# Reading a nanobody interface, one side chain at a time

Let us begin with an arginine. It stands on a helix of our target, offering a positive charge at its tip and a long stem that other side chains can lean on. The target is the N-terminal Ras-GEF domain of Ras guanine nucleotide exchange factor R from Dictyostelium discoideum, and the binder is a nanobody of 117 residues. Every structure and binding outcome we discuss is computed rather than measured.

Here is the target: GRYVPKAGTLNKLISALTQDNKHDISRYTKTFLLTYQSFTNPWKLMEKLIQRYNVPLDEKPDVRATTQLRVVSFMQTWIERNFNDFDDQLIGQLKEFRTRLLMDNNNDLAVILGGLIKKKE

And here is the starting nanobody: EVQLVESGGGLVQPGRSLTLSCAASGSITDGDIMGWYRQAPGKQRELVAAILGTFASYADSVKGRFTISRDNAKNSIYLQMNSLRPEDTALYYCARYDSSSGEFGYWGQGTQVTVSS

Structure prediction before any mutation:
């Protein structure tokens, strides 16, 4: 039978996808995006990615920077490969997150999200 | 073994600009995280900027003034430093993230930037 991850296992999968592992990270990302809706959904995935992006303030600056870079890189791949996953409700969440990115001067992802929002409107 | 060589440092007046360059001996791809660190006398080395693909992260002290960029065809990364201040005075290091160790693990020798009137 098919393995259905529990909530803790999903958190571990998201963490692995947003950490640098040069062995097969591109393959794992593609496989995850092809299959993830069998055990979760785009809203939950976005929630976990935003949660991962919000690295605790007491974390080392290089760990925070590399984690955030991996999250935004994953989001770019997700938008590029699975554009239709992004429905109107998810777009609403993204507008709020984009505002936070602009306040944090993370402009590159904010531009990508702005383009996505425009295309879906 | 990856070797990193920084250049472009120097003595400049406050408010001026400099561009630092870092040449790598091996290939740099969009999957590689590259960074700039700096170390002022008597201080710990601190991350200034990091880049993965087209995405950049900056220390709060340099946001809006510094820009990291990469040119994979030239195996190089750059740090454009505008509106330089005396507190930017430091030895600047290029660094490459080592996925196997989970931290920046390859370092250059550094290039000195001195901002003084």
């Amino acid at each position: 039978g098919r393995y259905v991850p529990k909530a803790g296992t999903l958190n571990k999968l998201i963490s692995a996808l947003t950490q640098d592992n040069k062995h097969d990270i591109s393959r794992y990302t593609k496989t995850f995006l092809l299959t993830y809706q069998s055990f979760t959904n785009p809203w939950k995935l976005m929630e976990k990615l935003i949660q991962r992006y919000n690295v605790p303030l007491d974390e080392k600056p290089d760990v925070r920077a590399t984690t955030q870079l991996r999250v935004v890189s994953f989001m770019q791949t997700w938008i590029e490969r699975n554009f239709n996953d992004f429905d109107d409700q998810l777009i609403g969440q993204l507008k709020e997150f984009r505002t936070r990115l602009l306040m944090d001067n993370n402009n590159d992802l904010a531009v990508i999200l702005g383009g996505l929002i425009k295309k879906k409107e | 073994e990856v070797q990193l060589v920084e250049s472009g440092g120097g003595l400049v007046q406050p408010g001026r600009s400099l561009t630092l360059s870092c040449a790598a001996s091996g290939s740099i791809t969009d999957g590689d995280i590259m960074g700039w660190y700096r170390q002022a006398p008597g201080k710990q080395r601190e991350l200034v900027a990091a880049i993965l693909g087209t995405f950049a992260s900056y220390a709060d002290s340099v946001k809006g003034r510094f820009t990291i960029s990469r040119d994979n065809a030239k195996n190089s990364i750059y740090l454009q430093m505008n509106s330089l201040r005396p507190e930017d005075t430091a030895l600047y290091y290029c660094a490459r993230y080592d996925s196997s160790s989970g931290e920046f693990g390859y370092w250059g020798q550094g290039t000195q930037v001195t901002v003084s009137s």

We number residues sequentially along each chain, without an antibody scheme. Our arginine is the target's Arg70, and the binder's Ile33, Leu52, Tyr97 and Phe104 gather along its helix. The binder's CDR2 loop also reaches a second target helix, carrying Leu109 and Ile112. We compare each design with the best so far, which I call the reference.

## 1. Position 57

When lysine in place of Ser57 is introduced into the starting nanobody, predicted binding probably declines. This CDR2 serine touches only the target's Leu69. Lysine also reaches target residues Ala65, Gln68 and Leu109, and hydrogen-bonds to Gln68 and Asn106. Those added contacts do not explain a decline. We keep serine.

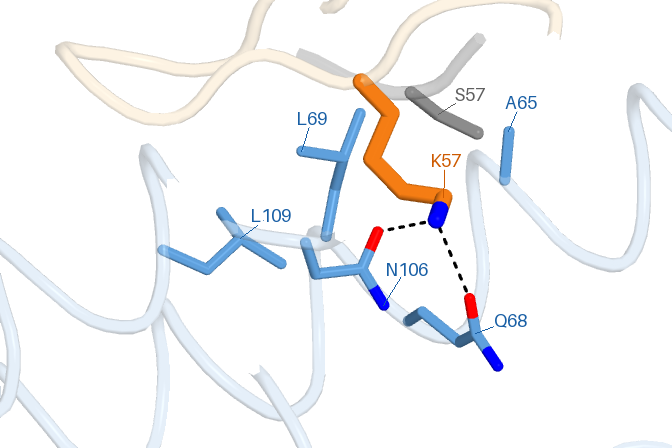
Lysine (orange) in place of Ser57 (gray), with target residues Ala65, Gln68, Leu69, Asn106 and Leu109 in blue. In every panel, a dashed line is a polar contact in that particular model; the text goes by what most predictions agree on, which may be fewer bonds.

## 2. Position 55

The mutation is leucine in place of Phe55, and the predicted effect is a tighter hold on the target. In CDR2, the phenylalanine lies across the target's Val72, Ser73, Gln76, Leu109 and Ile112. Leucine keeps all of these except Gln76. The patch is largely hydrophobic and spans two helices, so I infer that a compact, branched side chain fits it more comfortably than a broad ring. This design becomes the reference.

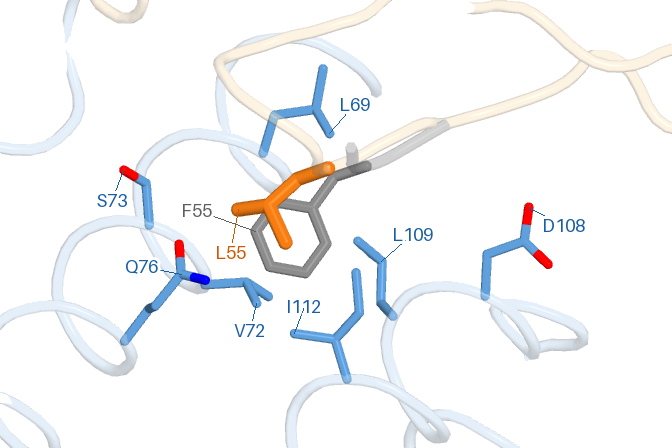
Leucine in place of Phe55, beside target residues including Val72, Ser73, Gln76, Leu109 and Ile112.

## 3. Position 99

For phenylalanine in place of Ser99, the prediction flags a possible slight gain in affinity. Here we are in CDR3, where serine rests against Asn21 in a target loop. The ring keeps that contact and extends to the target's Arg70. Aromatic rings can associate with both the stem and the charged end of an arginine, which may account for the gain. We carry Phe99 forward alongside Leu55.

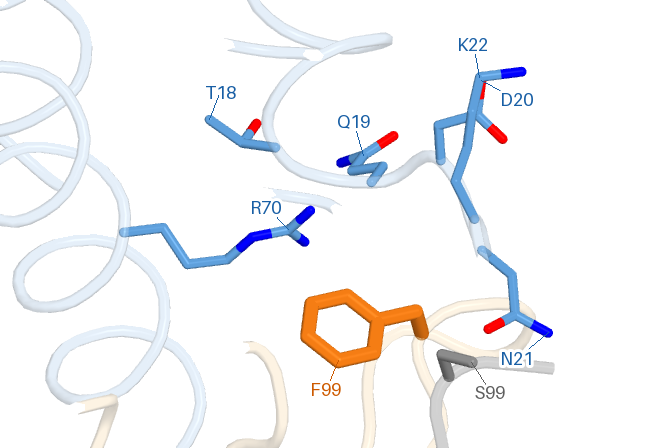
Phenylalanine in place of Ser99, with the target's Thr18 through Lys22 and Arg70.

## 4. Positions 55 and 99

Following two mutations, methionine in place of Leu55 and tyrosine in place of Phe99, the modelled complex shows greatly impaired binding. Methionine meets the same target residues as leucine. Tyrosine still lies against the target's Asn21 and Arg70, and adds a backbone-to-backbone hydrogen bond with Asn21. The contacts leave so large a loss unexplained, and we cannot assign it to either mutation. The reference stands.

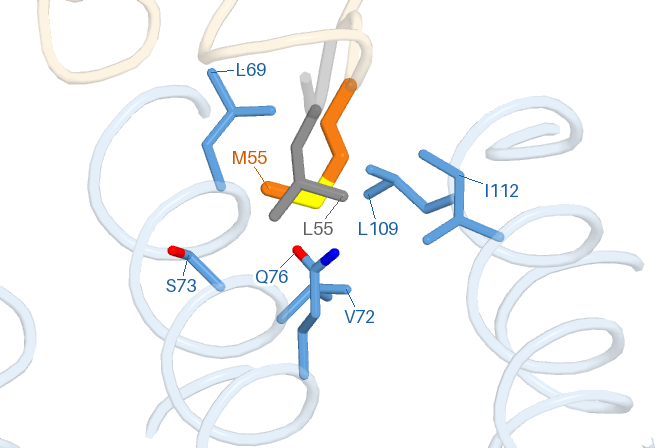
Methionine in place of Leu55, near the target's Val72, Ser73, Leu109 and Ile112.

## 5. Positions 33 and 56

With aspartate in place of Ile33 and serine in place of Ala56, the binder is predicted to hold the target far less firmly. In the reference, Ile33 of CDR1 sits against the target's Thr66 and Arg70, while Ala56 of CDR2 only grazes the target's Leu69, Asp108 and Leu109. The new design cannot be placed reliably, so we have no new contacts to read. Burying a charge where isoleucine sits could be costly, but the serine may contribute too. We take neither.

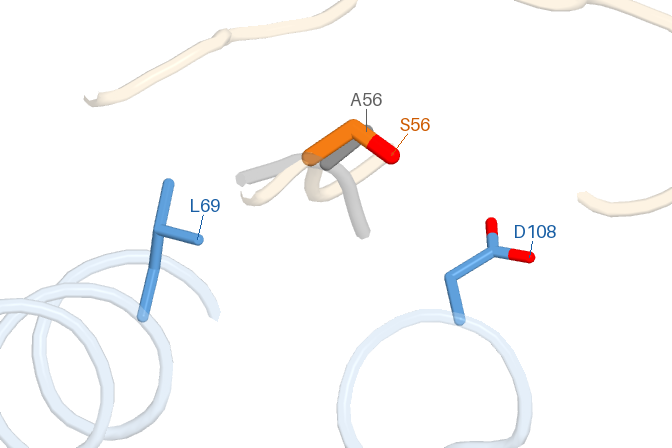
The site of serine in place of Ala56, with the target's Leu69 and Asp108.

## 6. Position 99

When threonine in place of Phe99 enters the reference, computed binding declines slightly. Threonine touches the target's Asp20 and Asn21 and hydrogen-bonds to the Asp20 backbone, but gives up Arg70. The binder's Asp32 also comes close to the target's Asp20, bringing two negative charges together. Either that repulsion or the missing ring might outweigh the new bond. Phenylalanine stays.

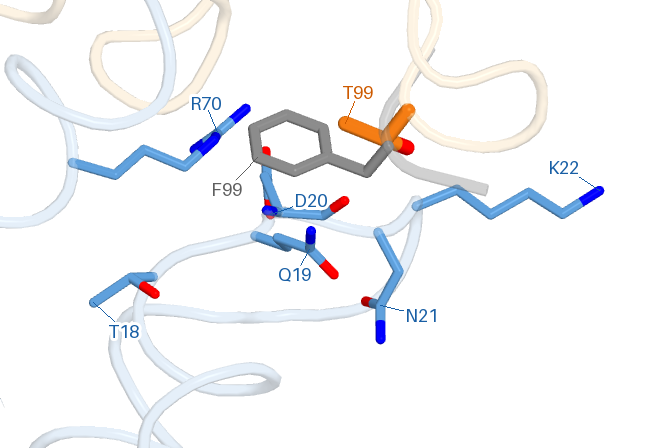
Threonine in place of Phe99, among target residues including Asp20, Asn21 and Arg70.

## 7. Position 97

Now the mutation is leucine in place of Tyr97, and the expected hold is looser. This CDR3 tyrosine rests on the target's Thr66, whereas leucine merely brushes Thr18, Thr66 and Arg70. Although new contacts form elsewhere, the binder's Ile33 and Leu52 both lose the target's Arg70, and its Phe99 loses the target's Asn21. My inference is that tyrosine helps seat its neighbours. We keep it.

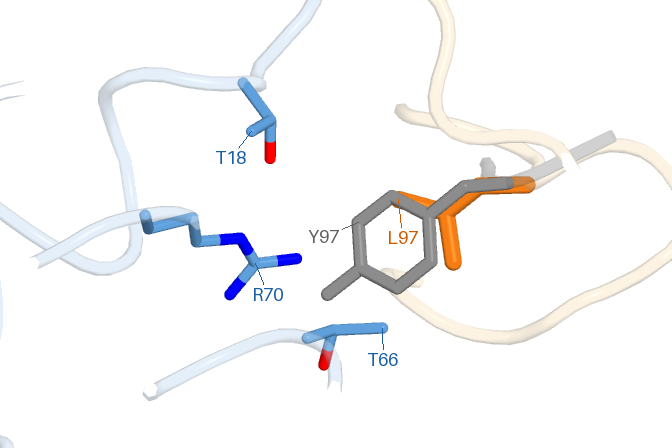
Leucine in place of Tyr97, with the target's Thr18, Thr66 and Arg70.

## 8. Position 56

For tryptophan in place of Ala56, the prediction flags a possible large loss of affinity. Where alanine hardly meets the target, tryptophan presses against Asp108 and Ile112 and hydrogen-bonds to Asp108. Across the interface, however, the binder's Phe99 leaves the target's Asn21 and Arg70, and its framework Lys63 no longer rests on the target's Asn105. The bulky ring may be shifting the whole nanobody. The reference is unchanged.

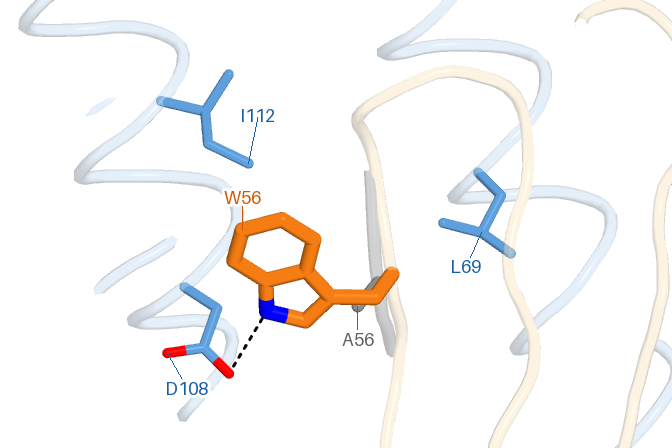
Tryptophan in place of Ala56, with the target's Leu69, Asp108 and Ile112.

## 9. Positions 57 and 99

Following the introduction of methionine in place of Ser57 and aspartate in place of Phe99, the complex shows impaired predicted binding. Methionine adds the target's Ala65, Gln68 and Leu109 to serine's contact with Leu69. Aspartate hydrogen-bonds to the target's Asn21 and trades ring packing on Arg70 for a salt bridge. That bridge may not repay the cost of stripping water from the charges, though we cannot separate the two mutations. Neither goes forward.

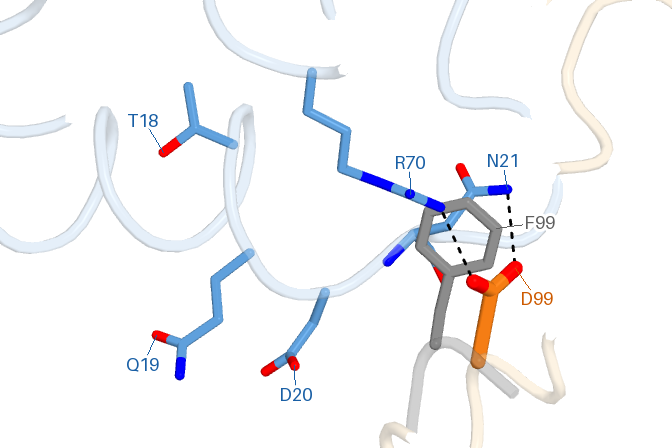
Aspartate in place of Phe99, with the target's Thr18 through Asn21 and Arg70.

## 10. Position 99

With arginine in place of Phe99, the binder is expected to hold the target less firmly. The ring's packing against the target's Asn21 and Arg70 disappears, and a positive charge now sits near Arg70. Repulsion and lost packing together offer a plausible explanation. We stay with phenylalanine.

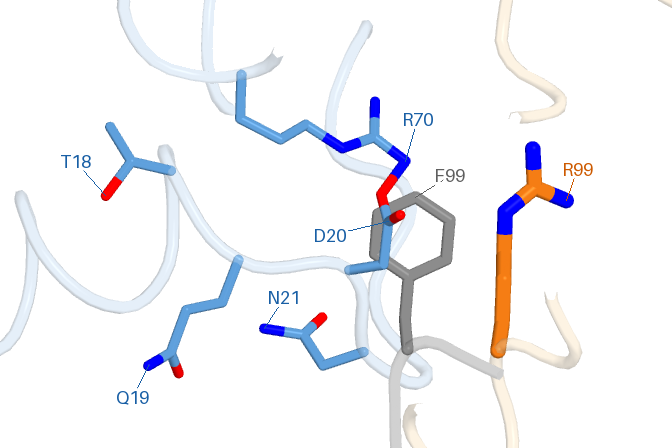
Arginine in place of Phe99, near the target's Asp20, Asn21 and Arg70.

## 11. Positions 33 and 57

When glutamate in place of Ile33 and phenylalanine in place of Ser57 enter the reference, predicted binding declines sharply. Beforehand, isoleucine covers the target's Thr66 and Arg70, and serine touches its Leu69. Afterwards, no trustworthy arrangement of the complex emerges. As in design 5, an acid at binder position 33 accompanies a large loss, which is suggestive, but each time a second mutation clouds the cause. We set this pair aside.

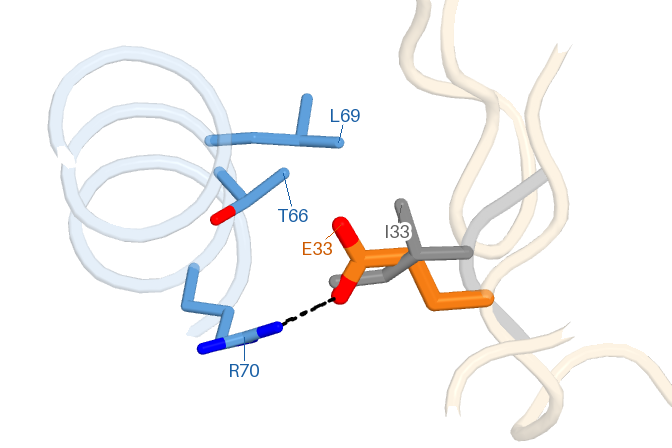
The site of glutamate in place of Ile33, with the target's Thr66, Leu69 and Arg70.

## 12. Position 52

Here the mutation is methionine in place of Leu52, and the modelled hold is about the same. Both side chains reach from CDR2 to the target's Leu69, Arg70 and Ser73. The binder's Tyr97 gains a hydrogen bond to the backbone of the target's Gln19, without evident benefit. This position seems to accept either hydrophobic residue, and the reference keeps leucine.

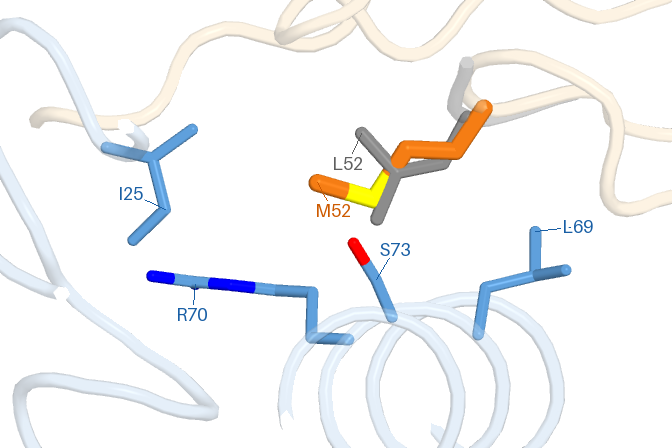
Methionine in place of Leu52, with the target's Ile25, Leu69, Arg70 and Ser73.

## 13. Positions 55 and 97

For valine in place of Leu55 together with glutamine in place of Tyr97, the prediction points to a large loss of affinity. The shorter valine keeps the target's Ser73 and Ile112 and picks up Leu69, but loses Val72 and Leu109. Glutamine still touches the target's Thr66 and hydrogen-bonds to it and to Arg70. Both mutations remove nonpolar surface, so either could be responsible. We retain leucine and tyrosine.

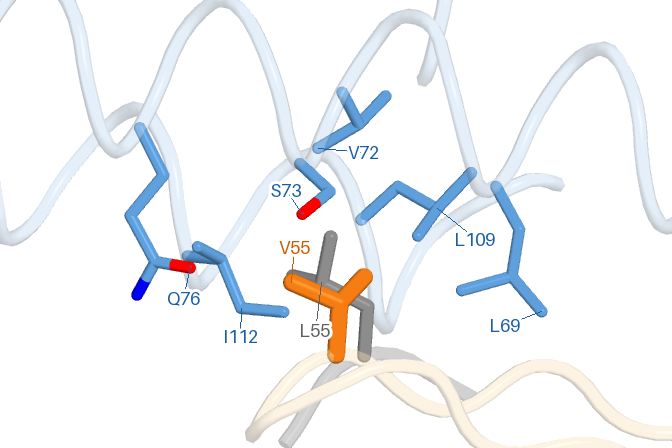
Valine in place of Leu55, near the target's Leu69, Val72, Ser73, Leu109 and Ile112.

## 14. Positions 56 and 57

Following the introduction of threonine in place of Ala56 and lysine in place of Ser57, the complex shows slightly improved predicted binding. Threonine turns alanine's glancing approach to the target's Asp108 into a hydrogen bond. Lysine keeps serine's contact with the target's Leu69, lays its stem along Ala65 and Leu109, and hydrogen-bonds to Gln68 and Asn106.

Recall that lysine alone is probably unfavorable in design 1. These neighbours may cooperate, but binder positions 55 and 99 now differ too, and we never see threonine alone. The credit goes to the pair, and both go forward.

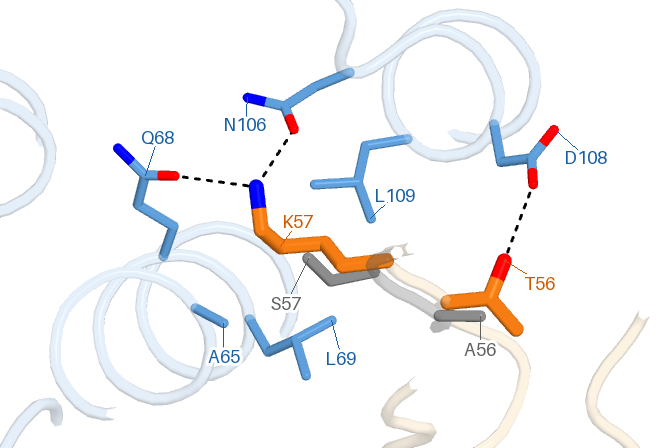
Threonine in place of Ala56 and lysine in place of Ser57, with the target's Ala65, Gln68, Leu69, Asn106, Asp108 and Leu109.

## What this target wants

Design 14 is the best overall. It carries Leu55, Thr56, Lys57 and Phe99, and its predicted binding is far better than that of the starting nanobody, with a confidently modelled interface.

Here is its sequence: EVQLVESGGGLVQPGRSLTLSCAASGSITDGDIMGWYRQAPGKQRELVAAILGTLTKYADSVKGRFTISRDNAKNSIYLQMNSLRPEDTALYYCARYDFSSGEFGYWGQGTQVTVSS

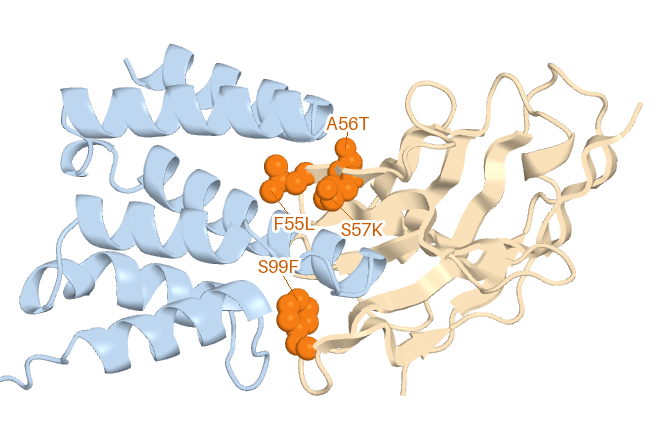
The whole final complex, with the target in pale blue, the binder in pale orange and the side chains that differ from the start as orange spheres.

The predictions favor nonpolar and aromatic cover along the target helix bearing Thr66, Leu69 and Arg70. The binder supplies it through Ile33, leucine or methionine at 52, Tyr97 and Phe104, with Phe99 adding a modest advantage beside the arginine. For the target patch of Val72, Leu109 and Ile112, they favor leucine at binder position 55.

Around that core, they slightly favor the binder's Thr56 and Lys57 together, bonding to the target's Asp108, Gln68 and Asn106. The framework takes part as well: its Tyr37 and Leu47 meet the target's Asp62, and its Lys63 meets the target's Asn105.

On the binder, the predictions argue against tryptophan's bulk at 56, leucine at 97 and a positive charge at 99, and less certainly against acids at 33. Above all, they favor side chains that fit while leaving the rest of the interface seated, because an extra hydrogen bond or salt bridge often accompanies weaker predicted binding here.